The target is CutC, a PF03932 family protein from Bacilli: MLEVIVQNPRDAYLAEKYGANRMEVVSAISEGGLTPSYGAIKEIVRASKLPAMMMIRPHSFSFVYDKAARIVMERDIELAKEVGVQGIVYGGITENGEIDQALLEKVIEWKGDLDLTFHRALEATKDIEASYQVLRTYGKDINQLLTSGGTANALDSLPRLKRWIQDSEAQPDSFQILVGSGVKPENIATFQATLNHSDYHVGSAAREANDFSKDILKEKIDILQQQINKD

The starting design is an 81-residue minibinder: MRLSPRSRARYERYRERYERFPARRRALGLDDPADRVRFFLEQYQRVARALAGGNAGDPELQRDYAVFREALGDALAEARQ

Predicted structure:
Amino acid sequence: MLEVIVQNPRDAYLAEKYGANRMEVVSAISEGGLTPSYGAIKEIVRASKLPAMMMIRPHSFSFVYDKAARIVMERDIELAKEVGVQGIVYGGITENGEIDQALLEKVIEWKGDLDLTFHRALEATKDIEASYQVLRTYGKDINQLLTSGGTANALDSLPRLKRWIQDSEAQPDSFQILVGSGVKPENIATFQATLNHSDYHVGSAAREANDFSKDILKEKIDILQQQINKD
Amino acid sequence: MRLSPRSRARYERYRERYERFPARRRALGLDDPADRVRFFLEQYQRVARALAGGNAGDPELQRDYAVFREALGDALAEARQ
């Protein structure tokens, strides 16, 4: 399963045409990806048959959310339930650098039967292994964990990623690992030599010149998919 | 495709969930071939008007025009099936 970042209806059409499996829909990619506008998500789901995962991230200052931000997040999740997305993408931590369990439990309640990806906020916690174990206690309610394994480039965390993938395989009612950050056509074979994994997330590396202002390229999707689906 | 015993168990446990999202799209009419034709026709026509209205050299509109013309063609072919 190859997930690609999309920002508009043109991206959404090209992602489907070129053979990606899922879309992560964001706005404001220069800020790391925020909640898309209602208009943007509506147009994107009309432009593509691919499953869409809607970002729920009201600001980029941190992954700590105050009361006002949580009200916005609740409203955005209510809208996500009505627009035909497969799920939502969320991550939140406390001021002490721990998983915000109270907010996570609210998000699980608000999302209902939508899928949930917990994103790279995990990597902003003080103790990534302890935080990972906290997320596993919600393993029936979280569908995927999007993670680099703790490093800026996921290639530097292959041993940890391999352990977490093995944990997921050993506990089939828990979340799957979605490997992301630094995944690209030129290095996907190196990931697969260690991980032999099926679930990858790619941003600008799917695009011309690795540039979010350029189009998704079929050749880049083909290279990624060949390695992901290799026997 | 044959699934591993673990992958099959996961699929069977969560089959209702895996099937829910296509049903949700169908209930919203999102995968209707006629709606897809209308959508891409609207996008194509809007971009064509913007280009004719003095924006002919805008490279973003030129890309939109090319992509939505192709998307409309694909949607029309799909609707005939």
């Amino acid at each position: 399963m190859l997930e690609v970042i999309v920002q508009n209806p043109r991206d959404a059409y090209l992602a489907e045409k070129y053979g990606a499996n899922r879309m992560e829909v964001v706005s404001a990619i220069s800020e790391g990806g925020l909640t898309p506008s209602y208009g943007a998500i509506k147009e994107i789901v009309r432009a593509s048959k691919l499953p869409a995962m809607m970002m729920i991230r009201p600001h980029s200052f941190s992954f700590v959310y105050d009361k006002a931000a949580r009200i916005v997040m609740e409203r955005d999740i209510e809208l996500a339930k009505e627009v035909g997305v497969q799920g939502i993408v969320y991550g939140g931590i406390t001021e002490n650098g721990e998983i915000d369990q109270a907010l996570l439990e609210k998000v699980i309640e608000w999302k209902g039967d939508l899928d949930l990806t917990f994103h790279r906020a995990l990597e902003a916690t003080k103790d990534i292994e302890a935080s990972y174990q906290v997320l596993r206690t919600y393993g029936k309610d979280i569908n995927q964990l999007l993670t680099s394994g703790g490093t800026a480039n996921a290639l530097d965390s292959l041993p940890r990623l391999k352990r977490w993938i093995q944990d997921s395989e050993a506990q089939p009612d828990s979340f799957q690992i979605l490997v992301g950050s630094g995944v690209k056509p030129e290095n996907i074979a190196t990931f697969q030599a260690t991980l032999n994994h099926s679930d990858y997330h790619v941003g600008s590396a799917a695009r011309e010149a690795n540039d979010f202002s350029k189009d998704i390229l079929k050749e880049k999707i083909d290279i990624l998919q060949q390695q992901i689906n290799k026997d | 495709m044959r699934l591993s015993p673990r992958s099959r168990a996961r699929y069977e446990r969560y089959r209702e969930r895996y099937e829910r999202f296509p049903a949700r799209r169908r209930a919203l009419g999102l995968d209707d071939p006629a709606d897809r034709v209308r959508f891409f026709l609207e996008q194509y026509q809007r971009v064509a008007r913007a280009l004719a209205g003095g924006n002919a050299g805008d490279p973003e509109l030129q890309r939109d025009y090319a992509v939505f013309r192709e998307a409309l063609g694909d949607a029309l072919a799909e609707a005939r099936q």

The binder's three helices meet a site that includes the target's helical residues Arg10, Tyr13, Glu16, Lys17 and Arg46, loop residues around Lys49 and Gly84, and Asp115 on a strand. Every structure and binding effect described here is computed, not measured. Each mutant is compared with the parent sequence, the best design up to that point.

What happens when binder Arg36 goes to Met and Phe68 to Leu? Arg36 forms a salt bridge with target Glu16 and lies against Lys49, while Phe68 rests on target Pro9 and Arg10. The mutant is much less likely to bind, by the model. It cannot be placed reliably, and either the lost charge or the lost ring could be responsible.

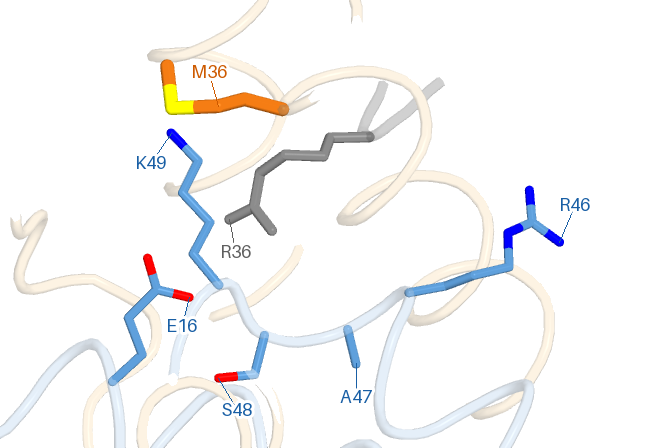
Binder Arg36 to Met, overlaid on the parent's pose, with the old side chain gray, the new one orange and target residues including Glu16 and Lys49 blue. In every panel, a dashed line is a polar contact in that particular model; some don't hold up in repeat predictions, and the text doesn't count them.

What about Asp35 to Glu with Arg36 to Ala? These helix 2 neighbors form salt bridges with target Arg46 and Glu16, respectively. Predicted affinity is far lower, and no dependable pose emerges. Alanine cannot pair with Glu16, though the longer acid at 35 may also contribute.

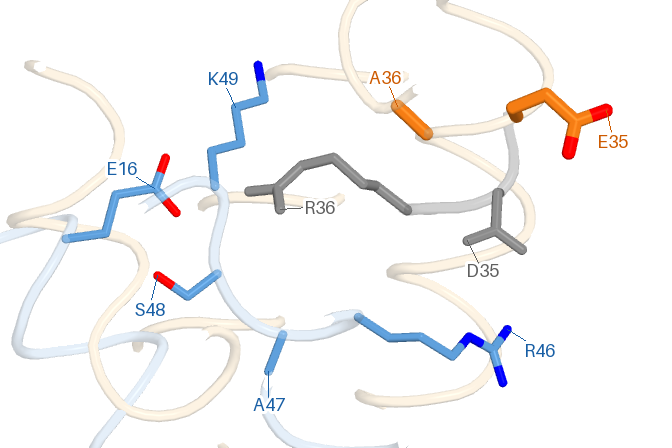
Binder Asp35 to Glu and Arg36 to Ala, overlaid on the parent's pose near target Glu16, Arg46 and Lys49.

How does Val67 to Phe fare? This helix 3 valine nestles against target Arg10, Tyr13 and Leu14. By the model, binding becomes much less likely. The pose is uncertain, but the ring is probably too bulky for the space.

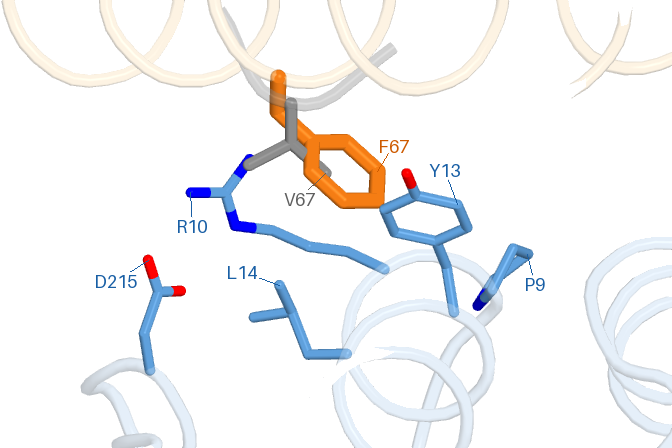
Binder Val67 to Phe, with target Arg10, Tyr13 and Leu14.

What follows from Arg17 to Leu with Phe39 to Met? Arg17, in helix 1, pairs with target Asp115, and Phe39, in helix 2, lies across target Glu43, Arg46 and Ala47. Predicted affinity drops sharply, leaving no trustworthy pose. A salt bridge and a broad aromatic surface are removed together, so their effects cannot be separated here.

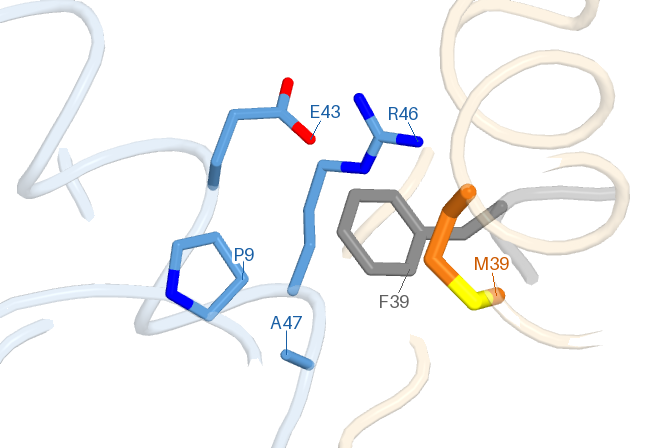
Binder Phe39 to Met, with target Pro9, Glu43, Arg46 and Ala47.

What does Ala9 to Arg do? The alanine sits in helix 1, without lasting target contact. This mutant is more likely to bind, by the model, and becomes the parent sequence. Arg9 makes no lasting contact either, and binder Asp31 replaces Arg25 against target Lys49. The contacts do not explain the gain.

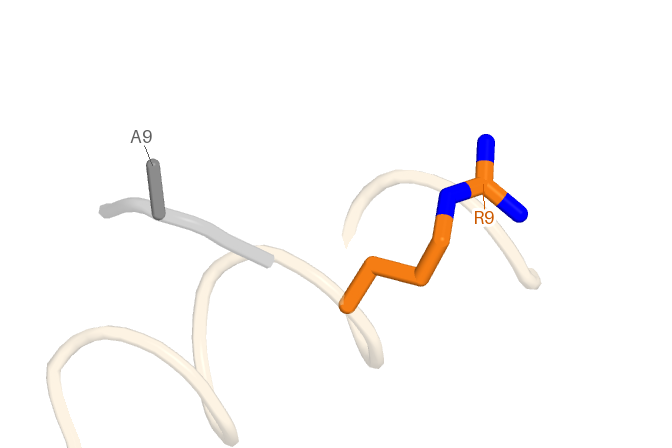
Binder Ala9 to Arg, with the old binder overlaid on the new pose and no target residue close enough to draw.

What if Glu70 goes to Gln and Ala71 to Glu? In helix 3, Glu70 pairs with target Lys17, and Ala71 sits against target Tyr13. The result is a far lower predicted affinity, with no reliable placement. Glutamine gives up the charge pairing, and glutamate may crowd the tyrosine; either could matter.

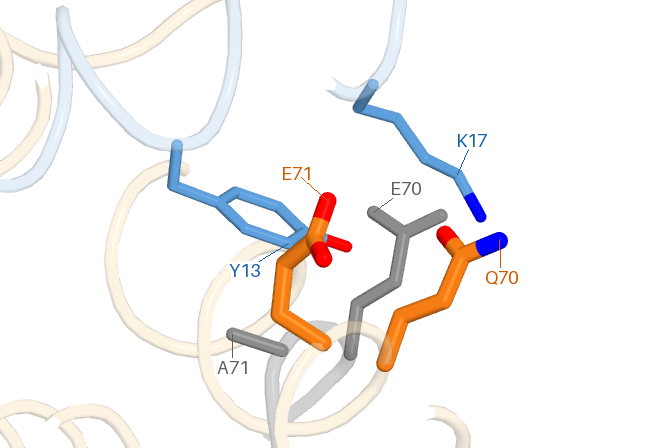
Binder Glu70 to Gln and Ala71 to Glu, overlaid on the parent's pose beside target Tyr13 and Lys17.

How do Ser4 to Pro and Pro22 to Phe play out? Ser4, in the opening loop, grazes target Asp231, while Pro22, in helix 1, has no persistent contact. The model makes this mutant much less likely to bind. Pro4 makes no lasting contact, Phe22 only brushes target Lys49, and binder Val67 loses target Leu14. These small shifts leave so large a drop unexplained.

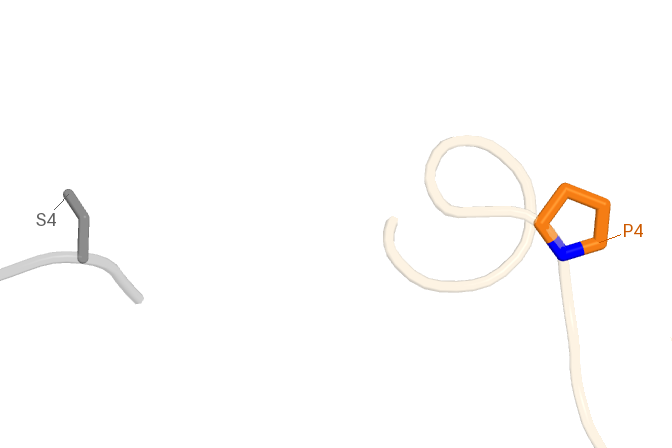
Binder Ser4 to Pro, with the old binder overlaid on the new pose and no target residue close enough to draw.

And Pro22 to Arg with Ala66 to Glu? Neither original residue, in helices 1 and 3, keeps contact with the target. Predicted affinity is higher, and both substitutions enter the parent sequence. Arg22 hydrogen-bonds to the backbone of target Lys49, while Glu66 makes no lasting contact. Arginine's reach toward that loop is a plausible reason, though neither substitution is tested alone.

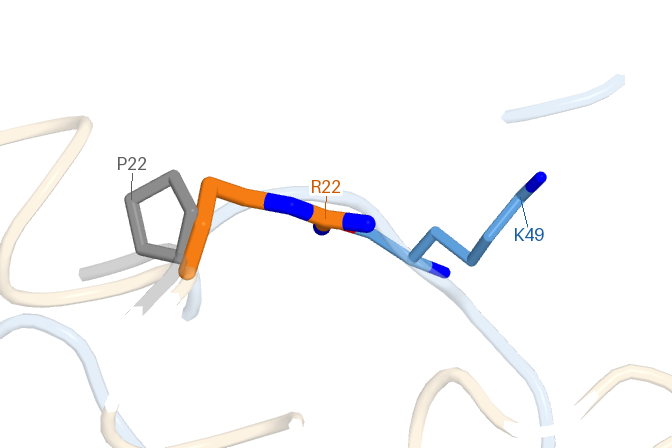
Binder Pro22 to Arg, with target Lys49.

What comes of Gln43 to Asn with Asp64 to Glu? Binder Gln43, in helix 2, now only skims target Glu43, while Asp64, in helix 3, forms a salt bridge with target Arg10. Predicted affinity is essentially unchanged, so the parent sequence stays. Asn43 loses touch and Glu64 merely grazes Arg10. New contacts, including binder Arg10 bonding to the backbone of target Ser168, may compensate.

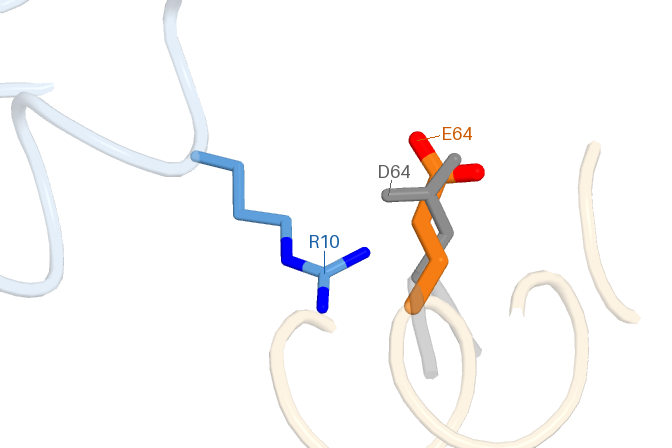
Binder Asp64 to Glu, with target Arg10.

What is the effect of Arg22 to Asn with Leu28 to Met? Arg22 holds the backbone of target Lys49, and Leu28, late in helix 1, rests on target Val83. The mutant is less likely to bind, by the model. Met28 spreads across target Glu82, Val83 and Gly84, but Asn22 appears too short to reach its loop. The lost hydrogen bond may outweigh the added packing.

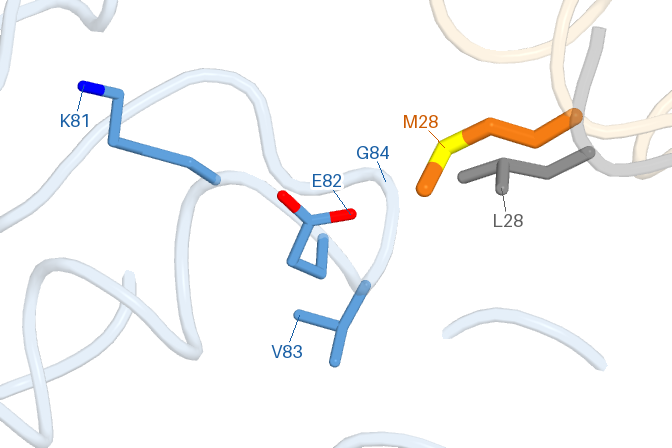
Binder Leu28 to Met, with target Glu82, Val83 and Gly84.

What about Phe21 to Met with Ala79 to Leu? Phe21, in helix 1, touches target Leu50, Pro51, Val85 and Gln86; Ala79, in helix 3, has no regular partner. Predicted affinity rises, making this the new parent sequence. Met21 keeps Pro51 and Gln86, and Leu79 stays off the interface. Binder Arg6 and Arg10 now reach target Pro172, with Arg10 also bonding to the Ser168 backbone. Flexible methionine may let the helix settle differently, although Leu79 could contribute.

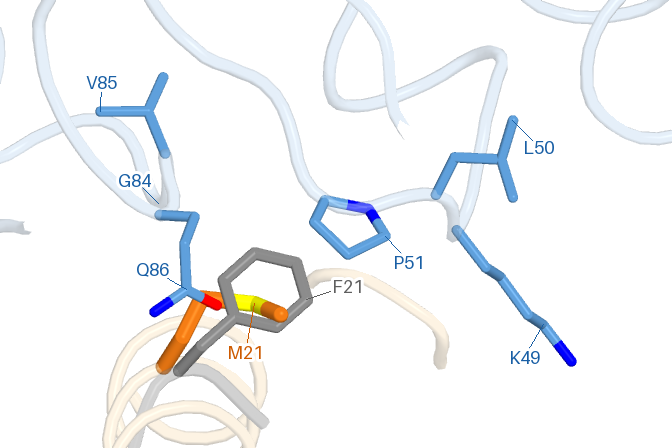
Binder Phe21 to Met, with target Leu50, Pro51, Val85 and Gln86.

How does Leu28 to Ala turn out? The leucine leans on target Val83. Binding is less likely, by the model. Ala28 no longer reaches the target, suggesting that this hydrophobic contact needs a larger side chain. Binder Arg6 and Arg10 also lose target Pro172.

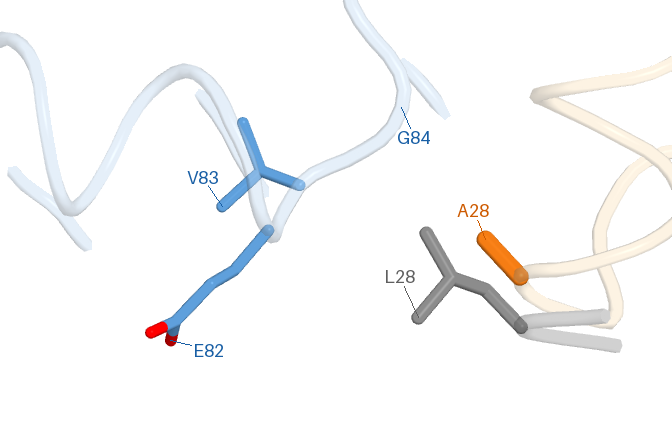
Binder Leu28 to Ala, with target Glu82, Val83 and Gly84.

What does Arg36 to Tyr bring? The arginine pairs with target Glu16 and lies against the similarly charged Lys49. Predicted affinity falls steeply. Tyr36 still touches Lys49 and removes the like-charge pairing, but forfeits the salt bridge. Together with the Met and Ala mutants, this suggests that attraction to Glu16 outweighs any repulsion from Lys49.

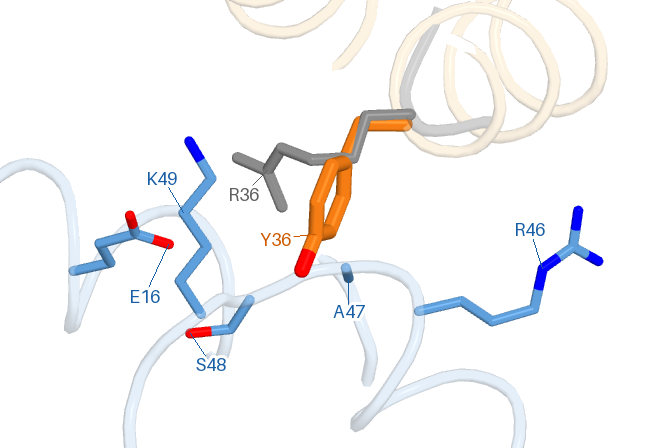
Binder Arg36 to Tyr, with target Glu16, Arg46 and Lys49.

What if Arg17 goes to His and Arg24 to Tyr? In helix 1, Arg17 forms a salt bridge with target Asp115, and Arg24 hydrogen-bonds to the backbone of target Val85. This mutant has lower predicted affinity. His17 keeps a hydrogen bond to Asp115, while Tyr24 moves to target Gly84 and the Lys81 backbone. Mostly neutral histidine is probably a weaker partner for aspartate, but the tyrosine may share responsibility.

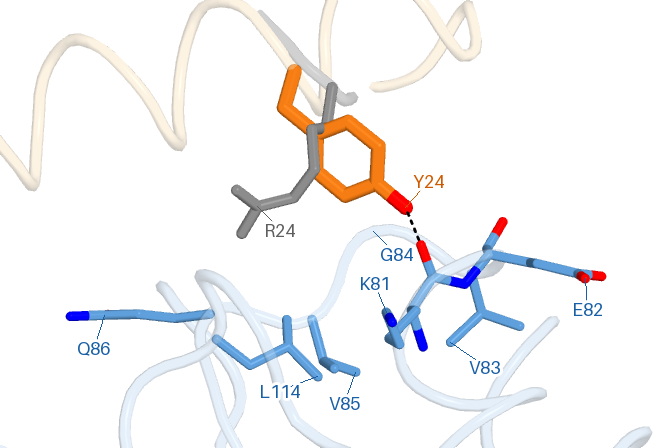
Binder Arg24 to Tyr, with target Lys81, Gly84 and Val85.

What does Phe39 to Met do by itself? The ring covers target Glu43, Arg46 and Ala47. By the model, the mutant is far less likely to bind. Met39 keeps Arg46 and Ala47 but trades Glu43 for target Pro9. A flat, rigid ring seems to suit this surface better, and its loss could also account for the earlier drop alongside Arg17 to Leu.

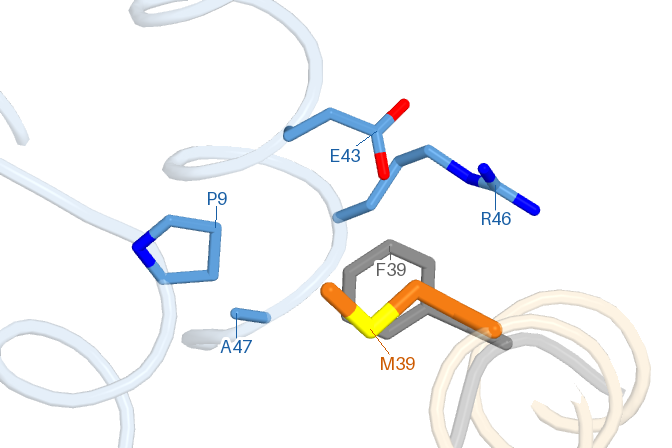
Binder Phe39 to Met, with target Pro9, Glu43, Arg46 and Ala47.

The best design carries Ala9 to Arg, Phe21 to Met, Pro22 to Arg, Ala66 to Glu and Ala79 to Leu. Its interface is confidently modelled, and its predicted affinity is far higher than the starting design's.

Its sequence is: MRLSPRSRRRYERYRERYERMRARRRALGLDDPADRVRFFLEQYQRVARALAGGNAGDPELQRDYEVFREALGDALAELRQ

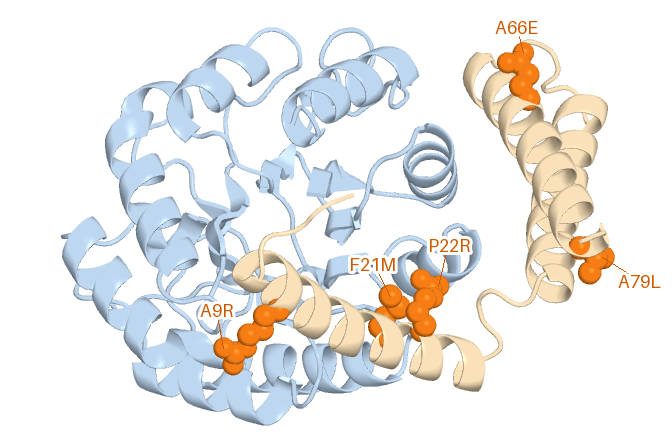
The final complex, with the target pale blue, the binder pale orange and side chains that differ from the start as orange spheres.

So what does this target want from a binder? The predictions most clearly favor a positive Arg36 facing target Glu16, an aromatic Phe39 over target Glu43, Arg46 and Ala47, a compact Val67 beside target Tyr13 and Leu14, and a leucine-sized residue at 28 against target Val83. Paired substitutions give more tentative support to Arg22 reaching the target's Lys49 backbone, Met21 on target Pro51, Arg17 opposite target Asp115, and Glu70 and a small Ala71 facing target Lys17 and Tyr13. The models disfavor neutralizing position 36, removing the ring at 39, putting a bulky ring at 67 or trimming 28 to alanine.